Designing a minibinder against a YdhG-like domain-containing protein

The target was a YdhG-like domain-containing protein from Gammaproteobacteria, possibly one domain of a longer chain.

Target sequence: MSQQELDAWFAAVPVAQQSTLSALRELVKSLQSDVVEEFKWSRPCYSTARGLFCYLQSTRSHATLGFYHGASLVDPEDLLEGTGKEMRHVKVRDAAACASPAIKALLQQAASQ

The starting binder was a 71-residue helical minibinder.

Starting binder sequence: VLEEIISLIQKYLILIYKLFIDLEKLQGNKDAAEEKRIIIEFMIQDFEDMIESVIEIIEEDEQKKKSGGNQ

Backbone model:
Amino acid sequence: MSQQELDAWFAAVPVAQQSTLSALRELVKSLQSDVVEEFKWSRPCYSTARGLFCYLQSTRSHATLGFYHGASLVDPEDLLEGTGKEMRHVKVRDAAACASPAIKALLQQAASQ
Amino acid sequence: VLEEIISLIQKYLILIYKLFIDLEKLQGNKDAAEEKRIIIEFMIQDFEDMIESVIEIIEEDEQKKKSGGNQ
């Protein structure tokens, strides 16, 4: 059920974003052995035993890596955007971003709480 | 088409406002309040994404007119 919705979502994103979102998916799932992937609020959402920590989204022009508690993340390269009280996101424009230490650091912080 | 987009934007803003009111009513129920807060933040972000997409479409249409008008 959730796996079918997830597979459909990743297949339906713009072709230009498919490699980027696939790379982000694998990066997030590889962070820790207890990462759980779910389809919630019409997008892939990720949690650990500590709770929800990130999500993926696709816009018309770019992929998005979002953080439920992004306002509390240490972000020395100022990658985080957003107007919400806590939620922040990073616009991700290609798969090479998965090699970025800054993005990995944000994900590691978010997965830890 | 434009009036329909504006009407949808107004409906989203009204819904966001109602969700903030509901969030205030959930005093002392931290789990339910957190879920409502997540929904509100997603709606705000999705609204901003929609606005960005509309702007991109308008800009692309203007580029096509310039290209067609030059030749």

Every structure and every binding effect described here was computed, not observed in an experiment.

The target's site combined strand residues (K40, R43, Y55, Q57, H89, K91) with loop residues (W41, S42, T59 to H62, Y68, H69 and T83 to M87). It offered an aromatic patch around W41, Y55 and Y68, and several positive charges, notably R43, R60 and K91. The starting binder met it with helix 2. Near the start of that helix, I38 and F42 covered the aromatic patch, while E41 hydrogen-bonded to the target's backbone at K85 to M87. Further along, acidic residues faced the positive charges: D46 at R43, E52 at K91, and E56 and E60 at R60.

1. The first variant carried I38K/E48K/E52A, all on the binder's helix 2. I38 had rested against the target's W41 and Y68, E48 had hydrogen-bonded to T83, and E52 had formed a salt bridge with K91. The prediction for this set: probably a much worse binder, so the starting design stayed the incumbent. The model could not place the variant reliably, so its new contacts are unknown. One likely reason is that the set swapped a greasy side chain for a charged one at the aromatic patch and removed the partner of K91.

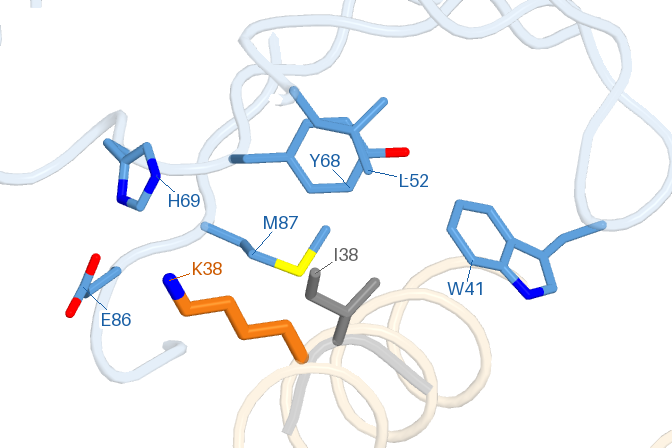
Close-up of I38K, with the old side chain in gray, the new one in orange and target residues W41, Y68, E86 and M87 among those in blue. Here and below, any dashes link polar atoms that lie close in one sampled model; the text counts only contacts that most of the models share.

2. Next came E34A/E56A/E60S. On the incumbent, E34 only grazed the target's H69, while E56 and E60 both formed salt bridges with R60, and E56 also hydrogen-bonded to S61. Carrying these three replacements, the binder was predicted to be impaired in binding relative to the incumbent, which was kept. No dependable pose emerged. The loss is consistent with R60 being left without two of its negative partners, though E34A was changed at the same time.

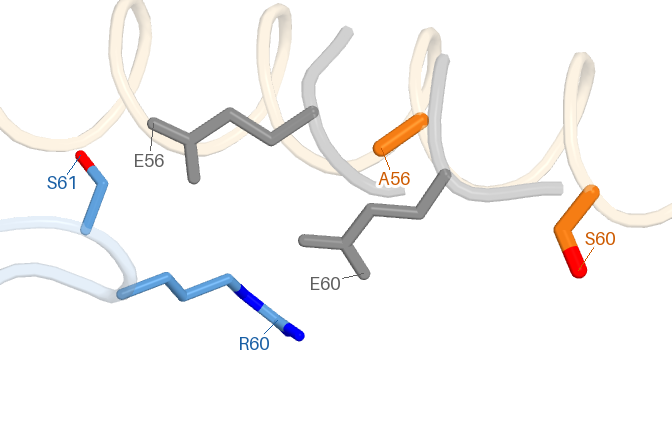
Close-up of E56A and E60S, with target residues R60 and S61.

3. The third variant combined D31E/F42H. D31, in the loop before helix 2, had no lasting contact with the target. F42 sat at the heart of the interface, against W41, R43, Y55, Y68 and M87. Introduced into the incumbent, the pair was predicted to produce a gain in binding, and the variant became the new incumbent. H42 kept all five of F42's neighbors and added hydrogen bonds to R43 and Y68, while I39 now reached W41. Histidine is both aromatic and polar, which probably suits this mixed pocket. E31 still touched nothing, but its share was not tested separately.

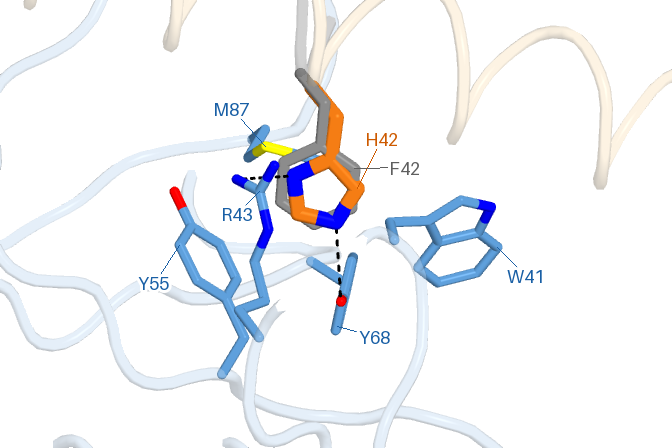
Close-up of F42H, with target residues W41, R43, Y55, Y68 and M87.

4. E34K/E56S returned to two earlier positions. E34 still only brushed H69, and E56 still held R60 by a salt bridge and S61 by a hydrogen bond. Following these replacements, the binder was expected to bind the target more weakly, and the incumbent stood. S56 kept a hydrogen bond to R60 but lost the one to S61, K34 found no stable partner, and E41 no longer lay against K85. Serine has no charge to offer R60, a plausible part of the loss.

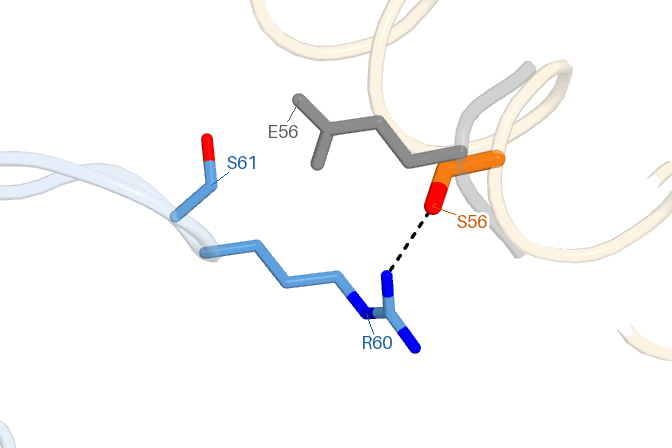
Close-up of E56S, with target residues R60 and S61.

5. I39Y/E41I/H42I altered three residues in the middle of the contact surface. I39 touched W41. E41 lay along G84, K85 and M87 and hydrogen-bonded to the backbone of K85, E86 and M87. H42 filled the aromatic pocket and bonded to R43 and Y68. The prediction for this set: probably a much worse binder, and the incumbent was retained. The binder shifted on the target. Y39 still met W41, but I41 kept only M87, and I42 lost Y55, Y68 and both hydrogen bonds. E48 also let go of T83, while E35 gained a salt bridge with K40. Isoleucine cannot replace the polar contacts of either E41 or H42, which probably contributed.

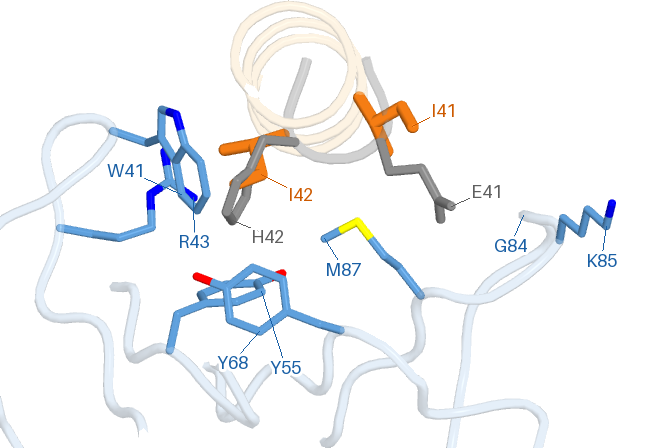
Close-up of H42I and E41I, with target residues including W41, R43, Y55, Y68, K85 and M87.

6. I38V/E41Q/D49K followed. I38 covered W41 and Y68, E41 held the backbone of K85 to M87, and D49 rested on T59. Carrying these replacements, the binder was modelled as severely impaired in binding relative to the incumbent, which did not change. The pose was too uncertain to read. The contacts therefore do not say which replacement mattered, although E41Q removed a negative charge beside K85 and D49K reversed one.

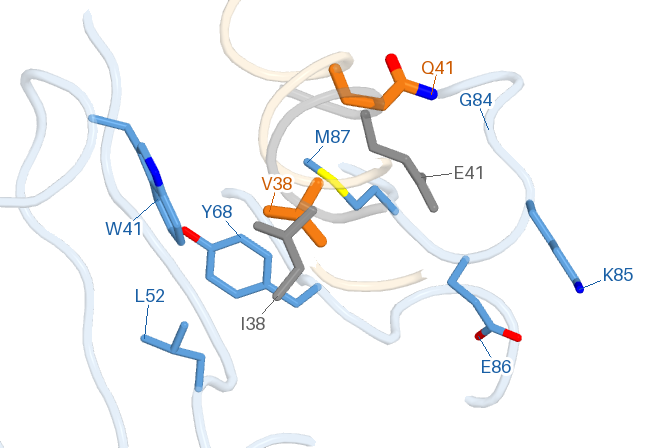
Close-up of E41Q and I38V, with target residues including W41, Y68, G84, K85, E86 and M87.

7. I38V/I39V trimmed two neighboring isoleucines, the first against W41 and Y68, the second against W41 alone. Introduced into the incumbent, the pair was predicted to produce no net change in binding, so the incumbent was not replaced. Both valines kept their predecessors' contacts, and only E48's touch on T83 disappeared. Valine is slightly smaller but just as greasy, which probably explains the tolerance. The result also makes I38V an unlikely main cause of the previous loss.

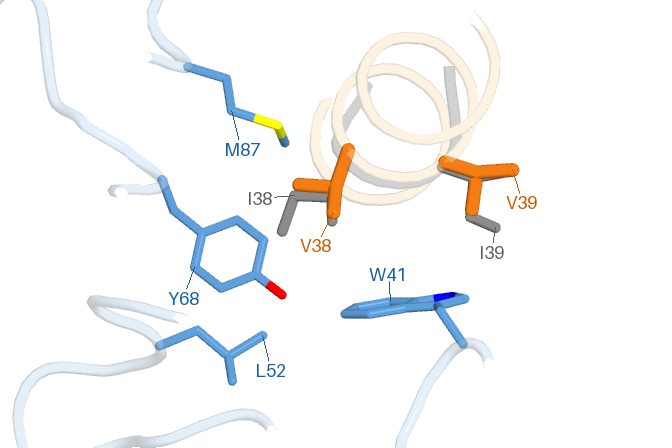
Close-up of I38V and I39V, with target residues W41, L52, Y68 and M87.

8. I38S/I57L joined a polar replacement at the aromatic patch to a conservative one at I57, which had rested on R60. Following them, the binder was predicted to bind the target much more weakly, and the incumbent remained. The model gave no trustworthy placement. Serine is small and polar, a poor substitute for isoleucine beside W41 and Y68, so I38S is the likelier culprit, though the two were not separated.

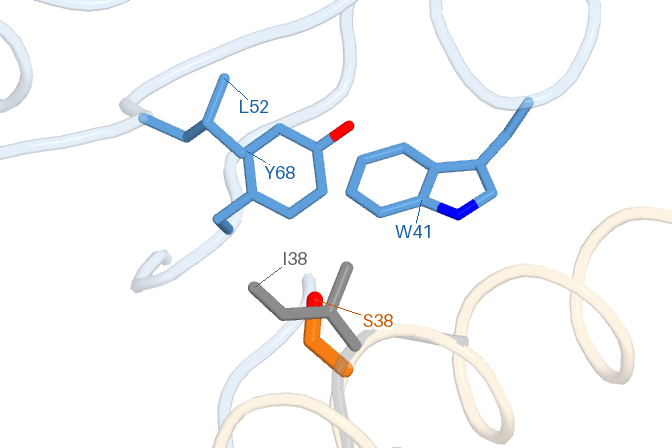
Close-up of I38S, with target residues W41, L52 and Y68.

9. R37M/H42A/D49S came next. R37 sat near K85, a pairing of like charges. H42 filled the pocket formed by W41, R43, Y55, Y68 and M87, and D49 touched T59. The prediction for this set: probably a much worse binder, leaving the incumbent in place. No reliable pose was available. Alanine is too small to fill H42's place and has no polar group to meet R43 or Y68, which may outweigh any relief from removing R37's charge.

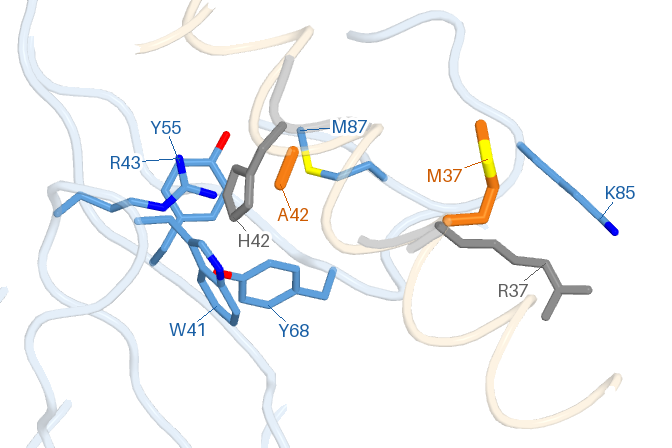
Close-up of H42A and R37M, with target residues including W41, R43, Y55, Y68, K85 and M87.

10. I38Y/H42E changed both main residues at the aromatic patch: I38 against W41 and Y68, and H42 with its five neighbors and two hydrogen bonds. Carrying the pair, the binder was computed to be badly impaired in binding relative to the incumbent, which was kept. The pose was again unreliable. Glutamate brings a negative charge near R43 but lacks histidine's aromatic ring, and tyrosine is much bulkier than isoleucine; either could have hurt.

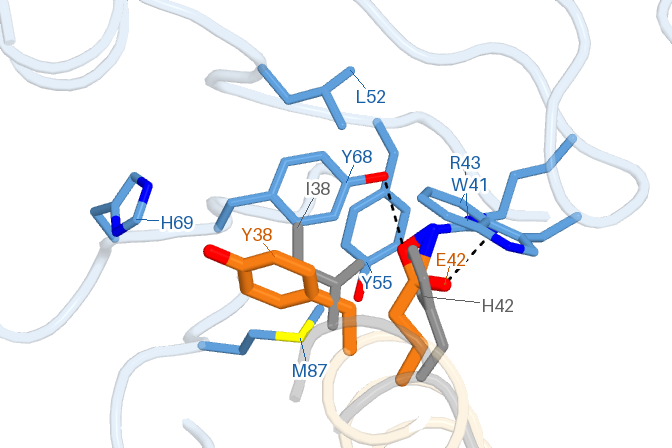
Close-up of H42E and I38Y, with target residues including W41, R43, Y55, Y68, H69 and M87.

11. S7R/Q27A/A33E lay outside the contact surface: S7 on helix 1, Q27 in the loop and A33 on helix 2, none with a lasting target contact. Introduced into the incumbent, the set was predicted to produce a large gain in binding, and it became the new incumbent. The three new side chains still touched nothing. Instead, helix 1 joined in: E4 formed a salt bridge with R60, and L19 and D22 reached W41, while E48 lost T83. The contacts do not show how the replacements caused this, or which one mattered.

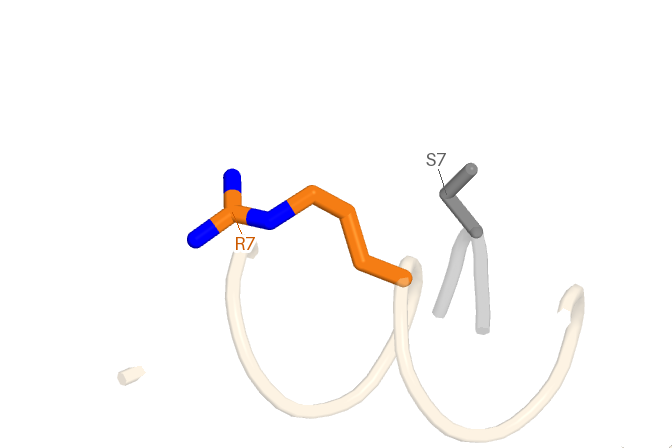
Close-up of S7R, with the old binder laid onto the new pose and no target residue close enough to be drawn.

12. K18E/E52G paired a helix 1 residue that only skimmed the target's S42 with E52, which held K91 by a salt bridge. Following these replacements, the binder was predicted to bind the target much more weakly, and the incumbent stayed. E18 gained a hydrogen bond to S42, and E35 gained a salt bridge with K40, but G52 touched nothing. Losing the charge opposite K91 is the likeliest reason, and glycine also tends to loosen a helix.

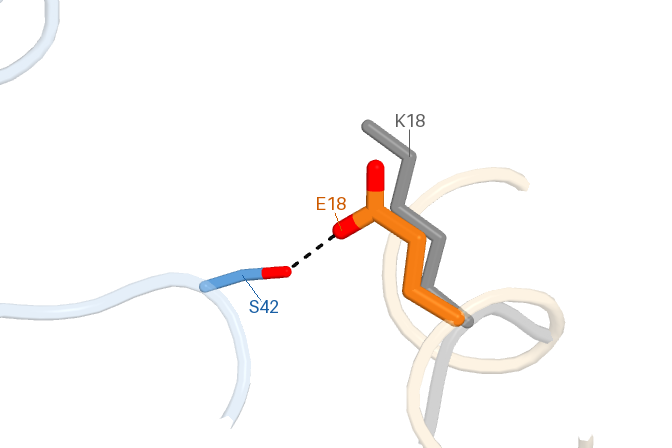
Close-up of K18E, with target residue S42.

13. D46E/Q71N lengthened the acid that formed a salt bridge with R43 and altered the chain's last residue, which had no lasting contact. The prediction for this pair: probably a neutral change, so the incumbent was kept. E46 preserved the salt bridge and added a hydrogen bond to Q57. Both acids carry the same charge, which probably matters most to R43.

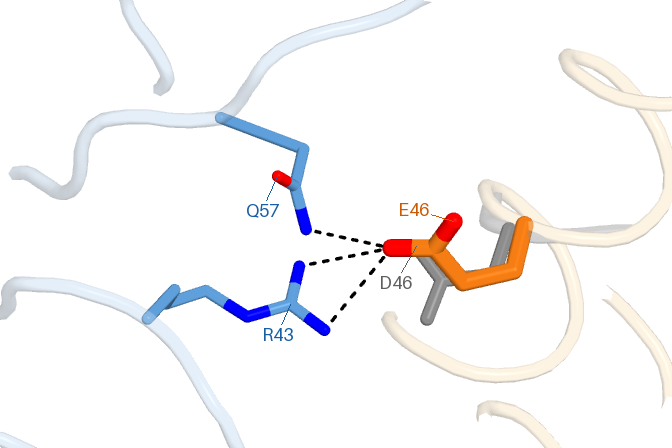
Close-up of D46E, with target residues R43 and Q57.

14. D46K/E60Q altered two salt-bridging residues, D46 at R43 and E60 at R60. Carrying them, the binder was predicted to be impaired in binding relative to the incumbent, which held its place. K46 now put like charge near R43, and Q60 kept only a hydrogen bond to R60; Q45 gained contact with H89. Repulsion at R43 probably contributed.

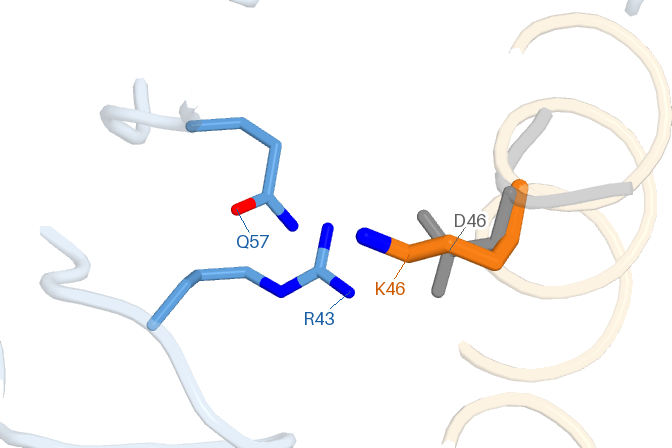
Close-up of D46K, with target residues R43 and Q57.

15. I6R/F20Y/D46E added two helix 1 replacements, at residues without lasting target contacts, to the longer acid facing R43. Introduced into the incumbent, the set was predicted to produce no net change in binding, and the incumbent carried on. E46 again held R43 and reached Q57, while R6 and Y20 stayed clear of the target. The extra hydrogen bond appeared to add little.

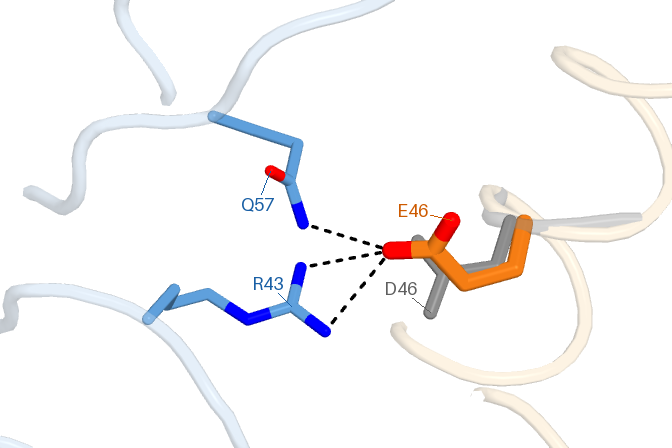
Close-up of D46E, here made alongside I6R and F20Y, with target residues R43 and Q57.

16. D46E/I58L kept the acid at R43 and exchanged one greasy residue for another at position 58, which did not contact the target. Following the pair, the binder was expected to bind as strongly as before, so the incumbent was unchanged. E46 made the same two contacts, and L58 made none. Preserved charge at 46 fits the result.

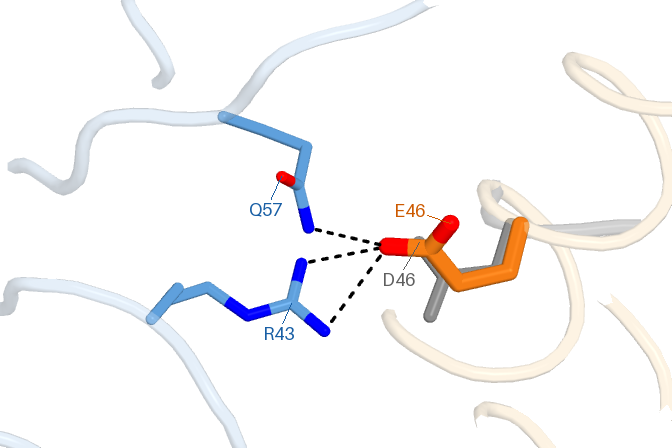
Close-up of D46E, here made alongside I58L, with target residues R43 and Q57.

17. D46E/N70H paired the same acid swap with a replacement in the tail, where N70 had no lasting contact. The prediction: probably a neutral change, and the incumbent was not displaced. E46 once more bridged to R43 and bonded to Q57, and H70 remained away from the target, consistent with its having little influence.

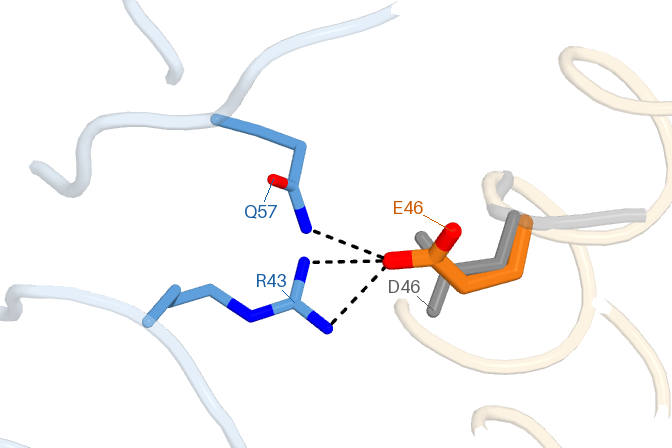
Close-up of D46E, here made alongside N70H, with target residues R43 and Q57.

18. K64R/K66L changed two lysines near the end of helix 2, neither in lasting contact with the target. Carrying them, the binder was predicted to be unchanged in binding relative to the incumbent, which was retained. R64 and L66 made no contacts, although L8 on helix 1 now touched R60. Distance from the interface probably explains the small effect.

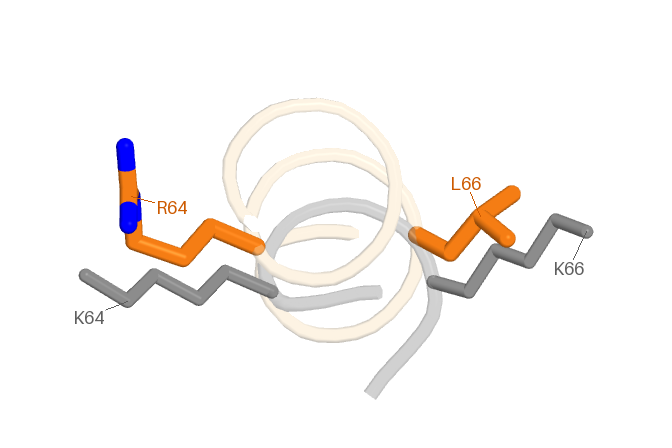
Close-up of K64R and K66L, with no target residue close enough to be drawn.

The overall best was the variant from paragraph 11, which carried S7R/Q27A/D31E/A33E/F42H relative to the start and was predicted to bind far better than it.

Final binder sequence: VLEEIIRLIQKYLILIYKLFIDLEKLAGNKEAEEEKRIIIEHMIQDFEDMIESVIEIIEEDEQKKKSGGNQ

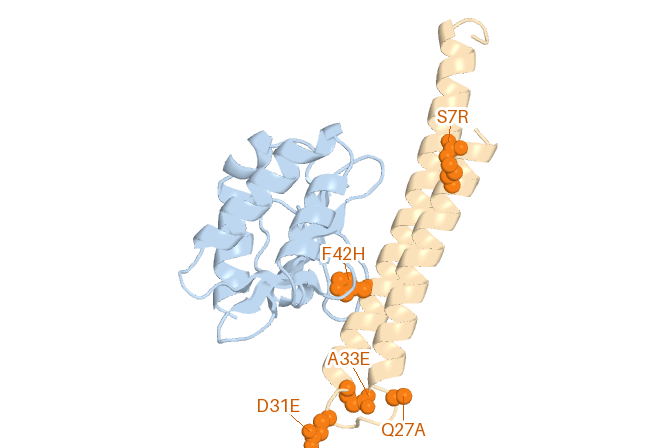
The whole final complex, with the target in pale blue, the binder in pale orange and the side chains that differ from the start as orange spheres.

What this target wants from a binder, as far as the predictions show, is a greasy and aromatic center flanked by negative charge. At binder positions 38 and 39, beside W41 and Y68, they favor isoleucine or valine. Lysine, serine and tyrosine at 38, and tyrosine at 39, appeared only in variants that lost heavily, always with other replacements. At 42 they favor histidine, which can fill the pocket and also bond to R43 and Y68; isoleucine, alanine and glutamate there all came in losing sets.

Around that center, the predictions favor acids: glutamate at 41 for the backbone near M87, aspartate or glutamate at 46 for R43, and glutamate at 52 for K91 and at 56 and 60 for R60. Neutral replacements at 41, 52, 56 and 60, and lysine at 46, occurred only in weaker variants, though never alone. Aspartate at 49, near T59, is also best kept, with the same doubt. E48's contact with T83 seems less essential, since it vanished in both a neutral variant and the strongest one.

Finally, contact from helix 1 to W41 and R60 accompanied the largest predicted gain, but its cause remains unresolved. The main things to avoid are polar or charged side chains at 38, loss of the aromatic ring at 42, and positive charge facing R43.